A phenylalanine on one of the target's helices lay at the heart of the site, with the binder's CDR2 gathered around it. The target was a helix-turn-helix transcriptional regulator from Sphingomonadaceae, possibly a single domain of it, and the binder was a 117-residue nanobody. All structures came from modelling, and all binding effects were predicted from those structures rather than measured.

Target sequence: MAGRARQLIARNVRALREARRMTQEDLAGEAEVDRSYISEIENAHFSVSADLVEKLADVFGVEIYEMFHPDTAENAKHASLG

Starting nanobody sequence: QVQLQESGGGLVQPGGSLRLSCAASGSSIRDFIVGWYRQAPGKQREPVAISANEGLISYAEPVKGRFTISRDNAQNKVYLQMNSLKPEDTAVYYCWLYDLDEEEQSWGQGTQVTVSS

Co-folded model of the target and the binder:
């Protein structure tokens, strides 16, 4: 059931990270997790805990819902241009 | 395909409560992201509460602690419990679903909530 939300979260994490010109290592450092964990999230290999979703949202400076919203990846591309 | 019907809006005094309901038909909401948006006069429609599942829920900052989204997959319904209502909560409230499989959003017709003395 929640597995398809994991794909949406993965897409959004990658888009938000790339828009901020962060490497996976940079994001892992800010989120205080291992880089391989970021890689697994971006490949939709893990179900991400609510606590980690909130932490990632804080790192990116976005609302929690943006982490699992269908429009986030496209919006992130627009914001990176400005 | 998926049709949404909201109910429960109305006029309420500040500090009061309302419970909005959204009945979905045409498909099970089990695999949907569900939520509520609102649009006040002269403003853009904004998210209020969005749930990816029972454990992953997000609330807009102005409503945290006052509003609670819930869903009943067995009855195919989504709810918004609104407590401690304020005049700034006045808006048309829309039920929203996102079908993860079809990658398609669905909207209700909206229900008016007015918080006024």
């Amino acid at each position: 059931m929640a597995g398809r939300a994991r794909q949406l979260i993965a897409r959004n994490v990658r888009a938000l990270r790339e828009a901020r010109r962060m490497t996976q290592e940079d994001l892992a450092g800010e989120a205080e997790v291992d880089r391989s964990y970021i890689s697994e999230i971006e490949n939709a290999h893990f179900s991400v805990s609510a606590d980690l979703v909130e932490k990632l949202a804080d790192v990116f400076g976005v609302e929690i819902y943006e982490m699992f919203h269908p429009d986030t990846a496209e919006n992130a591309k627009h914001a990176s241009l400005g | 395909q998926v049709q949404l019907q909201e109910s429960g809006g109305g006029l309420v005094q500040p500090g009061g409560s309302l419970r909005l309901s959204c009945a979905a038909s045409g498909s099970s909401i089990r695999d949907f992201i569900v939520g509520w948006y609102r649009q006040a006069p002269g403003k853009q429609r904004e998210p209020v509460a969005i749930s990816a599942n029972e454990g992953l829920i997000s609330y807009a900052e102005p409503v945290k602690g006052r509003f609670t989204i819930s869903r009943d997959n067995a009855q195919n319904k989504v709810y918004l419990q609104m407590n401690s209502l304020k005049p700034e909560d006045t808006a048309v409230y829309y039920c929203w679903l996102y079908d993860l499989d079809e990658e398609e959003q669905s909207w209700g017709q909206g229900t008016q909530v007015t918080v006024s003395s």

Numbering ran sequentially along each chain, with no antibody scheme applied. The phenylalanine, F68, formed a hydrophobic patch with target A50, V53, I64 and Y65, while the binder's CDR3 reached target R4, A5, H69, P70 and D71. Each step mutated the best design so far, called the reference, and was compared with it.

## Step 1: A52L and E54D

In the binder's CDR2, A52 rested against target F68, whereas E54 had no consistent partner. The A52L/E54D variant was predicted to lose affinity for the target. It could not be placed reliably, and this step alone could not show which mutation was responsible.

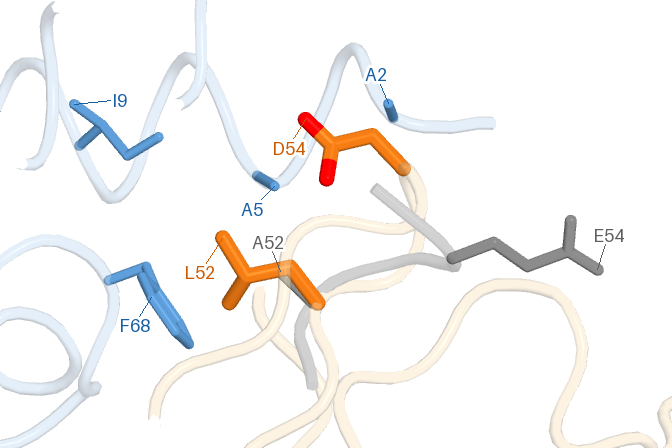
A52L and E54D overlaid on the reference pose, with old side chains gray, new ones orange and target A2, A5, I9 and F68 blue. Only one of the repeated predictions is pictured each time, with dashes for its possible hydrogen bonds; some don't hold up in repeat predictions, and the text doesn't count them.

## Step 2: E54D

E54D alone shortened that free glutamate while keeping its charge. Scoring suggested much poorer binding, with no dependable pose. The contacts did not explain the loss, though an effect on the shape of CDR2 was possible.

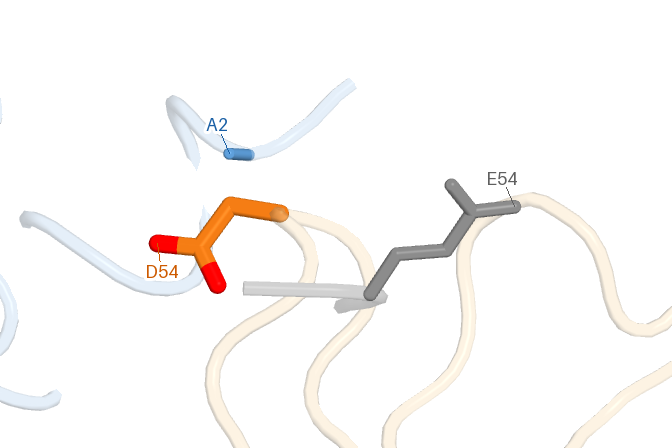
E54D overlaid on the reference pose near target A2.

## Step 3: Y98T

Y98T put a small, branched residue in place of the CDR3 tyrosine that lay against target P70. Here the prediction was far weaker binding. No convincing complex emerged. Aromatic rings pack well on proline, and threonine probably could not supply that surface.

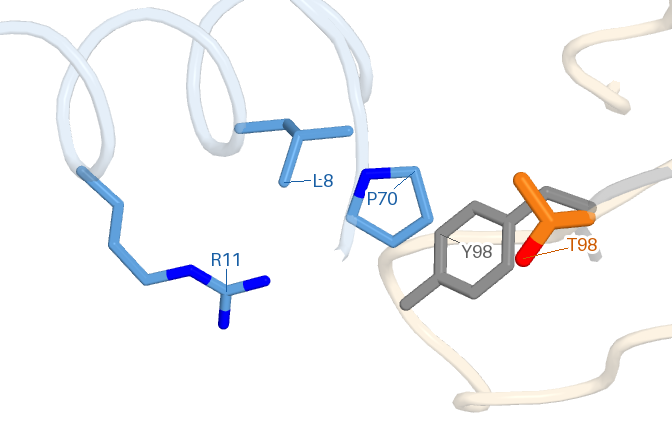
Y98T overlaid on the reference pose beside target L8, R11 and P70.

## Step 4: I33T and S58D

Binder I33, in CDR1, grazed target L8 and F68. In CDR2, S58 packed against target I64 and Y65 and hydrogen-bonded to the Y65 backbone. The variant was expected to lose a great deal of affinity, and its placement was uncertain. A carboxylate may have suited the serine's close quarters poorly, although I33T could also have contributed.

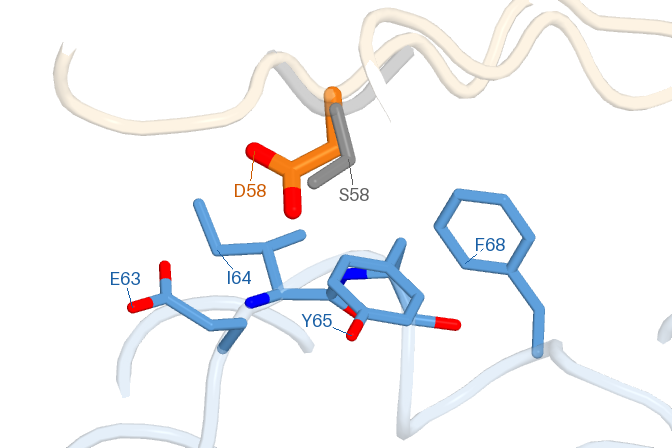
S58D overlaid on the reference pose beside target E63, I64, Y65 and F68.

## Step 5: L56S

L56S introduced a small polar side chain where the CDR2 leucine covered target A50, V53 and F68. Scoring pointed to a steep fall in binding. The pose was unresolved, plausibly because serine left this hydrophobic surface uncovered.

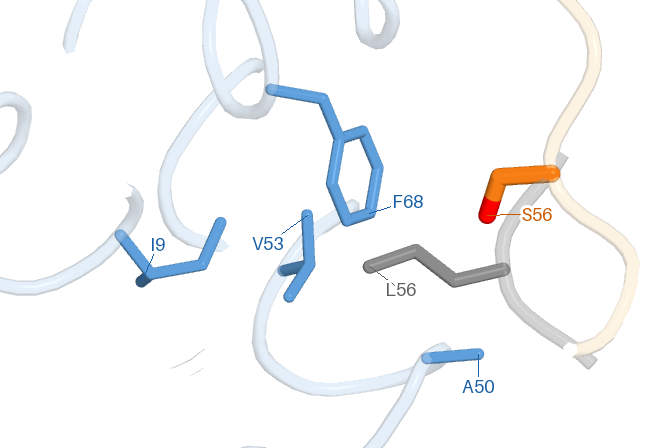
L56S with target I9, A50, V53 and F68.

## Step 6: L56I

L56I exchanged the same leucine for its isomer, preserving size and hydrophobicity opposite target A50, V53 and F68. The computed result was much worse binding, without a trustworthy pose. Isoleucine branches closer to the backbone, so the patch appeared to select for shape as well as hydrophobicity.

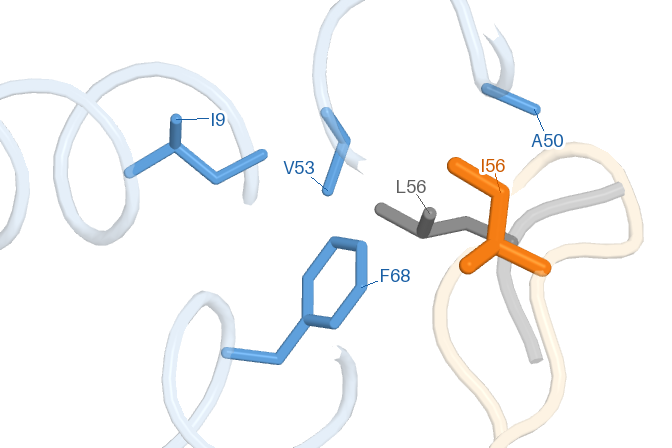
L56I with target I9, A50, V53 and F68.

## Step 7: S58T and D101Y

S58T added a methyl group to the serine at target I64 and Y65, and D101Y replaced the CDR3 aspartate that formed a salt bridge with target R4. The variant was predicted to lose affinity heavily. It found no reliable position on the target. Crowding at position 58, loss of the charge pair, or both might have been responsible.

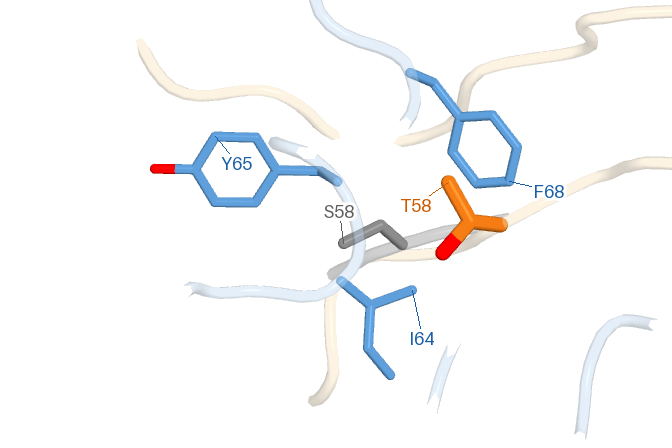
S58T with target I64, Y65 and F68.

## Step 8: Y98E and L100E

Glutamates replaced binder Y98, which met target P70, and L100, which lay against target R4 and A5. Scoring suggested far poorer binding. The complex was ill defined, and any attraction to R4 apparently failed to make up for the nonpolar packing given away.

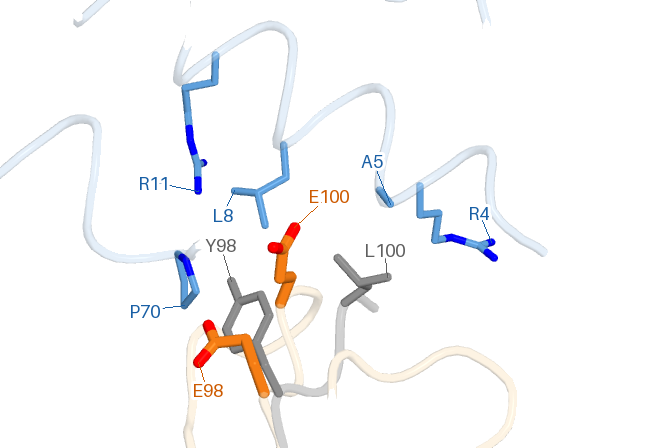
Y98E and L100E overlaid on the reference pose beside target R4, A5, L8, R11 and P70.

## Step 9: R30N and I50M

Binder R30, in CDR1, made no lasting contact, while I50, in CDR2, sat against target Y65 and F68. In this case the modelled variant bound better, and it became the reference. M50 kept the isoleucine's partners and also reached target H69, whereas N30 stayed clear of the target. Methionine's longer, flexible chain offered one explanation, but its effect was not separated from that of R30N.

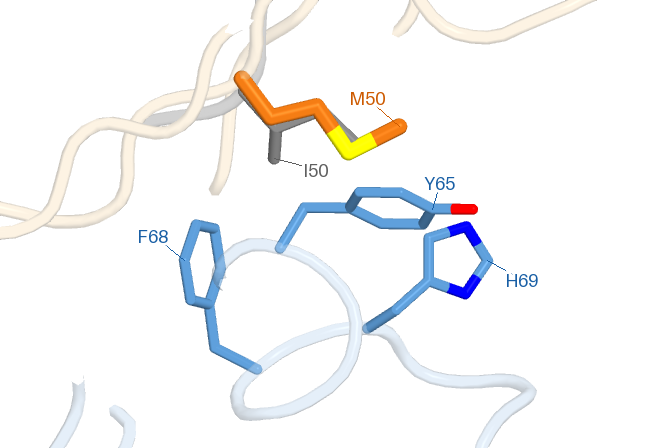
I50M with target Y65, F68 and H69.

## Step 10: S58D and L100I

S58D again altered the serine bonded to the backbone of target Y65, now alongside L100I, which reshaped the leucine at target R4 and A5. Affinity was expected to drop sharply, and no credible pose was found. With both S58D variants faring badly, suspicion fell on the aspartate, though it was never tested alone.

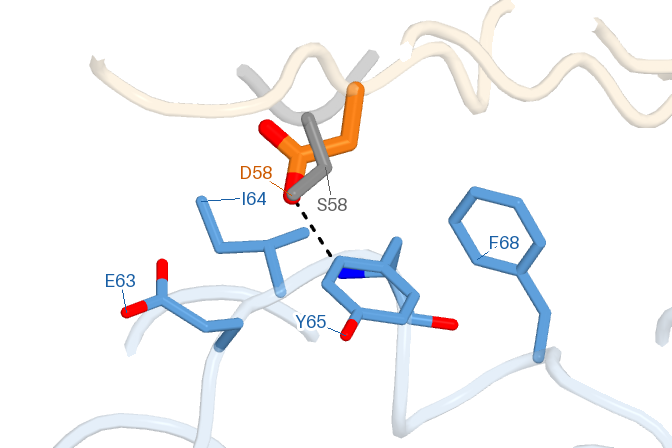
S58D with target E63, I64, Y65 and F68.

## Step 11: I33Y and S58N

I33Y enlarged a binder residue that by now packed against target F68, and S58N put an amide in place of the hydroxyl at target I64 and Y65. Scoring indicated much weaker binding. The nanobody could not be positioned with confidence, perhaps because one or both larger side chains lacked room.

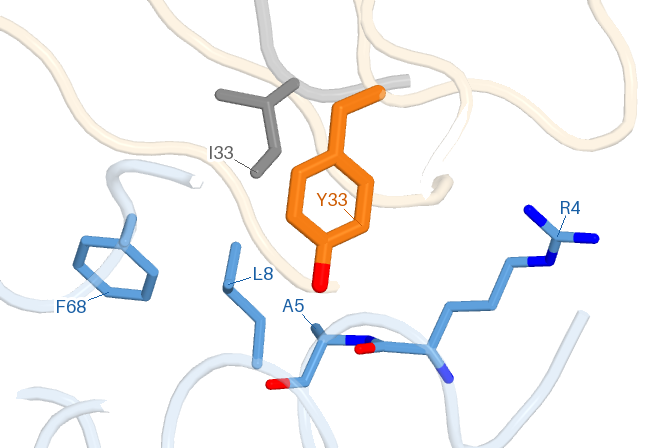
I33Y with target R4, A5, L8 and F68.

## Step 12: I57V and Y98L

Binder I57 only brushed target I64, while Y98 in this reference contacted target L8 as well as P70. The prediction for the pair was far worse binding, with no settled pose. Given the marginal contact of I57, loss of the aromatic ring seemed the likelier cause.

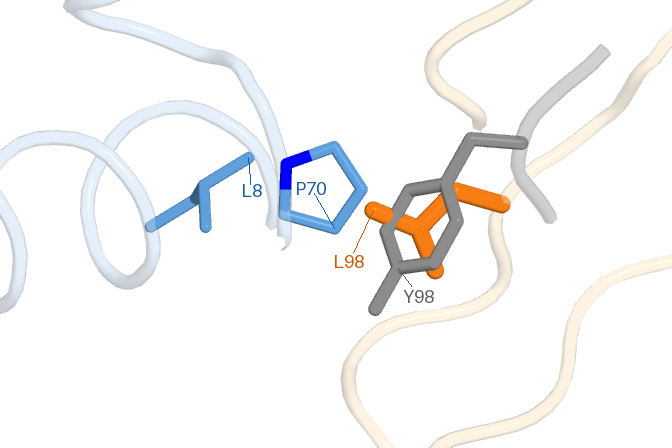
Y98L with target L8 and P70.

## Step 13: A52L

A52L, now on its own, enlarged the CDR2 alanine that touched target F68. The variant was predicted to gain affinity and was adopted as the reference. L52 retained F68 and extended to target A5, although binder Y98 lost its contact with target L8. Leucine probably filled spare space between the target's helices. Together with step 2, this implicated E54D in the loss at step 1.

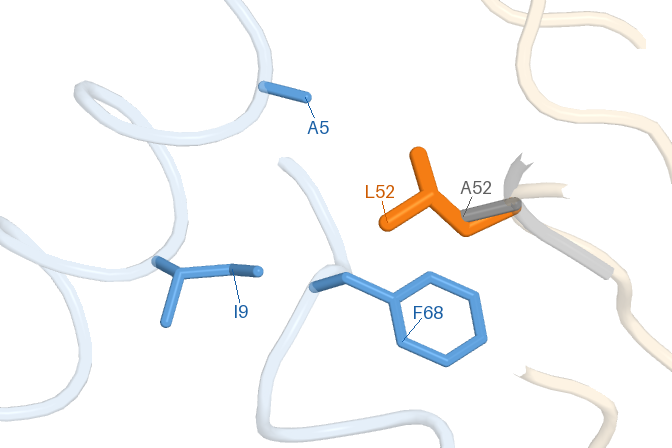
A52L with target A5, I9 and F68.

## Step 14: Y98A

Y98A cut the tyrosine on target P70 back to a methyl group. Scoring suggested poorer binding. A98 still touched P70, and binder E103 gained a salt bridge with target R11, but binder L100 lost its packing against target R4. The new charge pair seemingly did not compensate for the missing ring and the altered CDR3 packing.

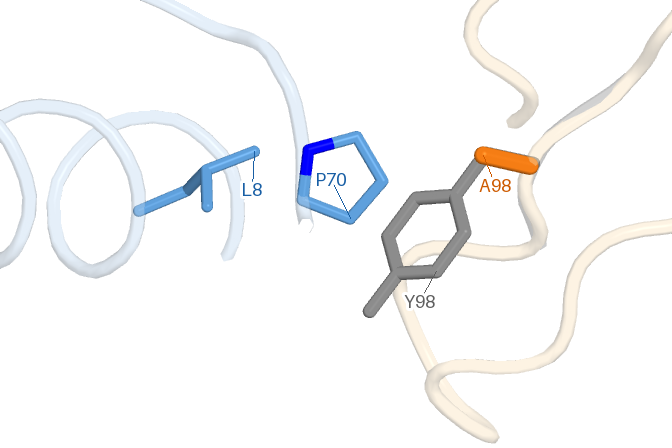
Y98A with target L8 and P70.

## Step 15: L56H and Q105G

L56H placed a polar ring where leucine met target A50, V53 and F68. Q105G removed a CDR3 side chain that lay on target P70 and hydrogen-bonded to D71. As modelled, this variant bound far worse and had no clear pose. The earlier results at position 56 made histidine a plausible cause, but the glutamine may have mattered too.

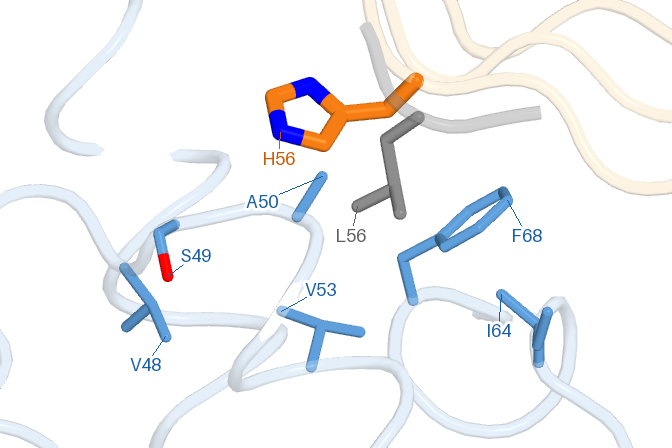
L56H overlaid on the reference pose beside target A50, V53, I64 and F68.

## Step 16: D31W and Y98M

D31W added bulk at a CDR1 position without a stable contact, and Y98M swapped the ring on target P70 for a flexible chain. The variant was predicted to suffer a large loss of affinity. Its binding mode was undetermined. The result fitted a preference for tyrosine at position 98, without clearing the tryptophan.

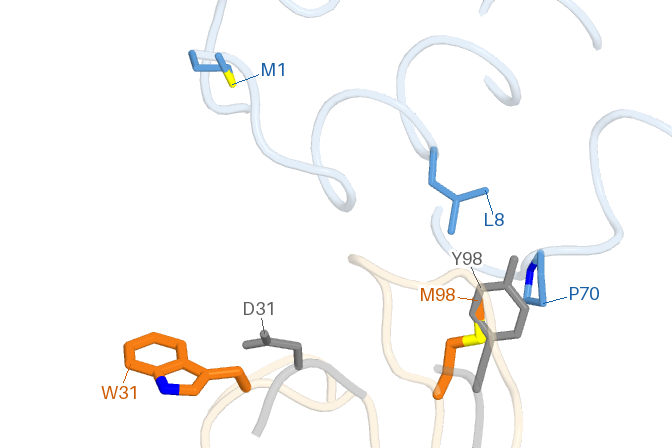
D31W and Y98M with target M1, L8 and P70.

## Step 17: M50I and G55A

M50I restored isoleucine where methionine touched target Y65, F68 and H69, and G55A added a methyl group to a CDR2 glycine that skimmed target A50. Scoring suggested better binding, and both mutations were carried forward. I50 gave up H69 and A55 still only skimmed A50, so the contacts did not account for the gain. Alanine may have stiffened the loop, but it was not tested alone. Methionine's reach to H69 appeared dispensable.

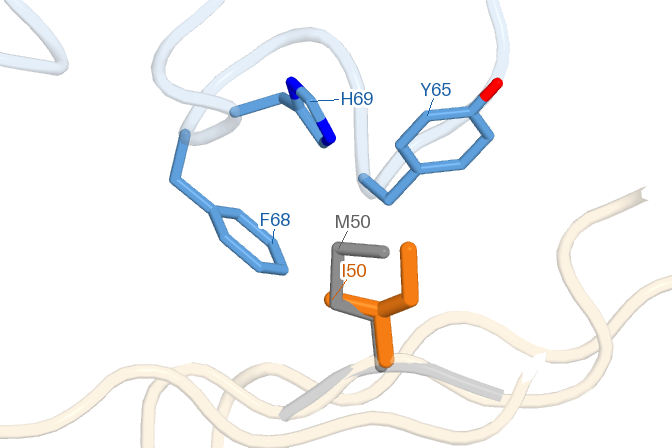
M50I with target Y65, F68 and H69.

## Step 18: L56Y

L56Y substituted a large aromatic residue for the leucine on target A50, V53 and F68. The computed outcome was much worse binding. Y56 nevertheless kept those partners, added target M1 and S49, and hydrogen-bonded to the backbone of target V48, while binder Q105 lost its packing on target P70. The ring may have made its extra contacts at the expense of the overall fit, consistent with a site suited to leucine's shape.

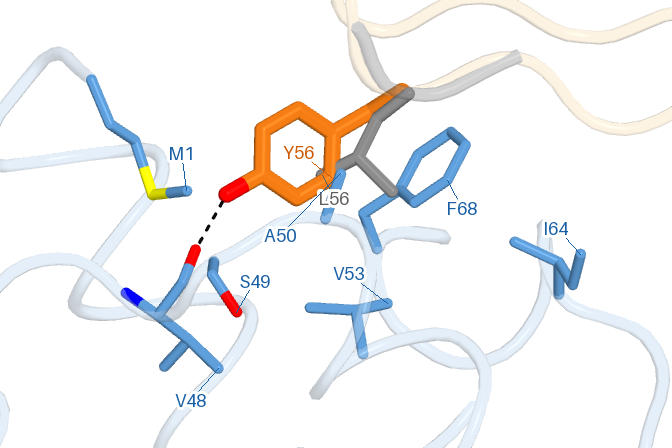
L56Y with target M1, V48, S49, A50, V53 and F68.

## Step 19: L52Y

L52Y replaced the CDR2 leucine that bridged target A5 and F68. The variant was expected to lose affinity severely, and no reliable complex was obtained. The space that favored leucine over alanine was probably too tight for a rigid ring with a polar tip.

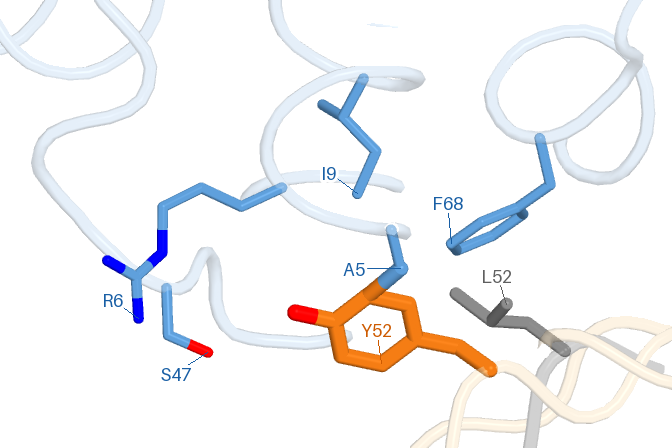
L52Y with target A5, R6, I9, S47 and F68.

## The final design and the target's preferences

The best design overall came from step 17. It differed from the starting nanobody by R30N, A52L and G55A, and it was predicted to bind far better, through a confidently modelled interface.

Final nanobody sequence: QVQLQESGGGLVQPGGSLRLSCAASGSSINDFIVGWYRQAPGKQREPVAISLNEALISYAEPVKGRFTISRDNAQNKVYLQMNSLKPEDTAVYYCWLYDLDEEEQSWGQGTQVTVSS

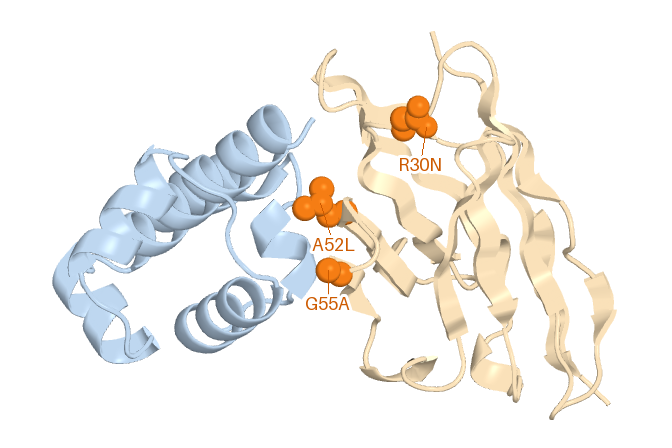
The whole final complex, with the target pale blue, the binder pale orange and the side chains changed by R30N, A52L and G55A as orange spheres.

The predictions favored closely fitted aliphatic side chains around target F68, supplied by binder I33, I50, L52 and L56. The evidence was firmest for the leucines: at position 52 leucine outperformed alanine and tyrosine, and at position 56 it outperformed serine, isoleucine and tyrosine. Position 50 accommodated isoleucine or methionine. Target Y65 was met by binder I50, framework P47 and S58, whose small hydroxyl bonded to its backbone. Every variant replacing that serine scored far worse, although each carried another mutation.

Elsewhere, the favored interface kept binder W96, Y98 and Q105 against target P70, with hydrogen bonds from framework Y37 to target H69 and from Q105 to target D71. Near the target's N-terminus, binder L100 covered M1, R4 and A5, binder D31 touched M1, and the acidic D101 and E103 of CDR3 paired with R4. Binder N30 and A55 accompanied predicted gains, but their individual contributions remained unknown.

The predictions argued against removing the ring of binder Y98, changing the size or branching of L56, placing tyrosine at position 52 and, less certainly, enlarging S58. They also disfavored shortening E54, despite its lack of a steady contact. On this target, neither a conservative mutation nor added contacts ensured better predicted binding.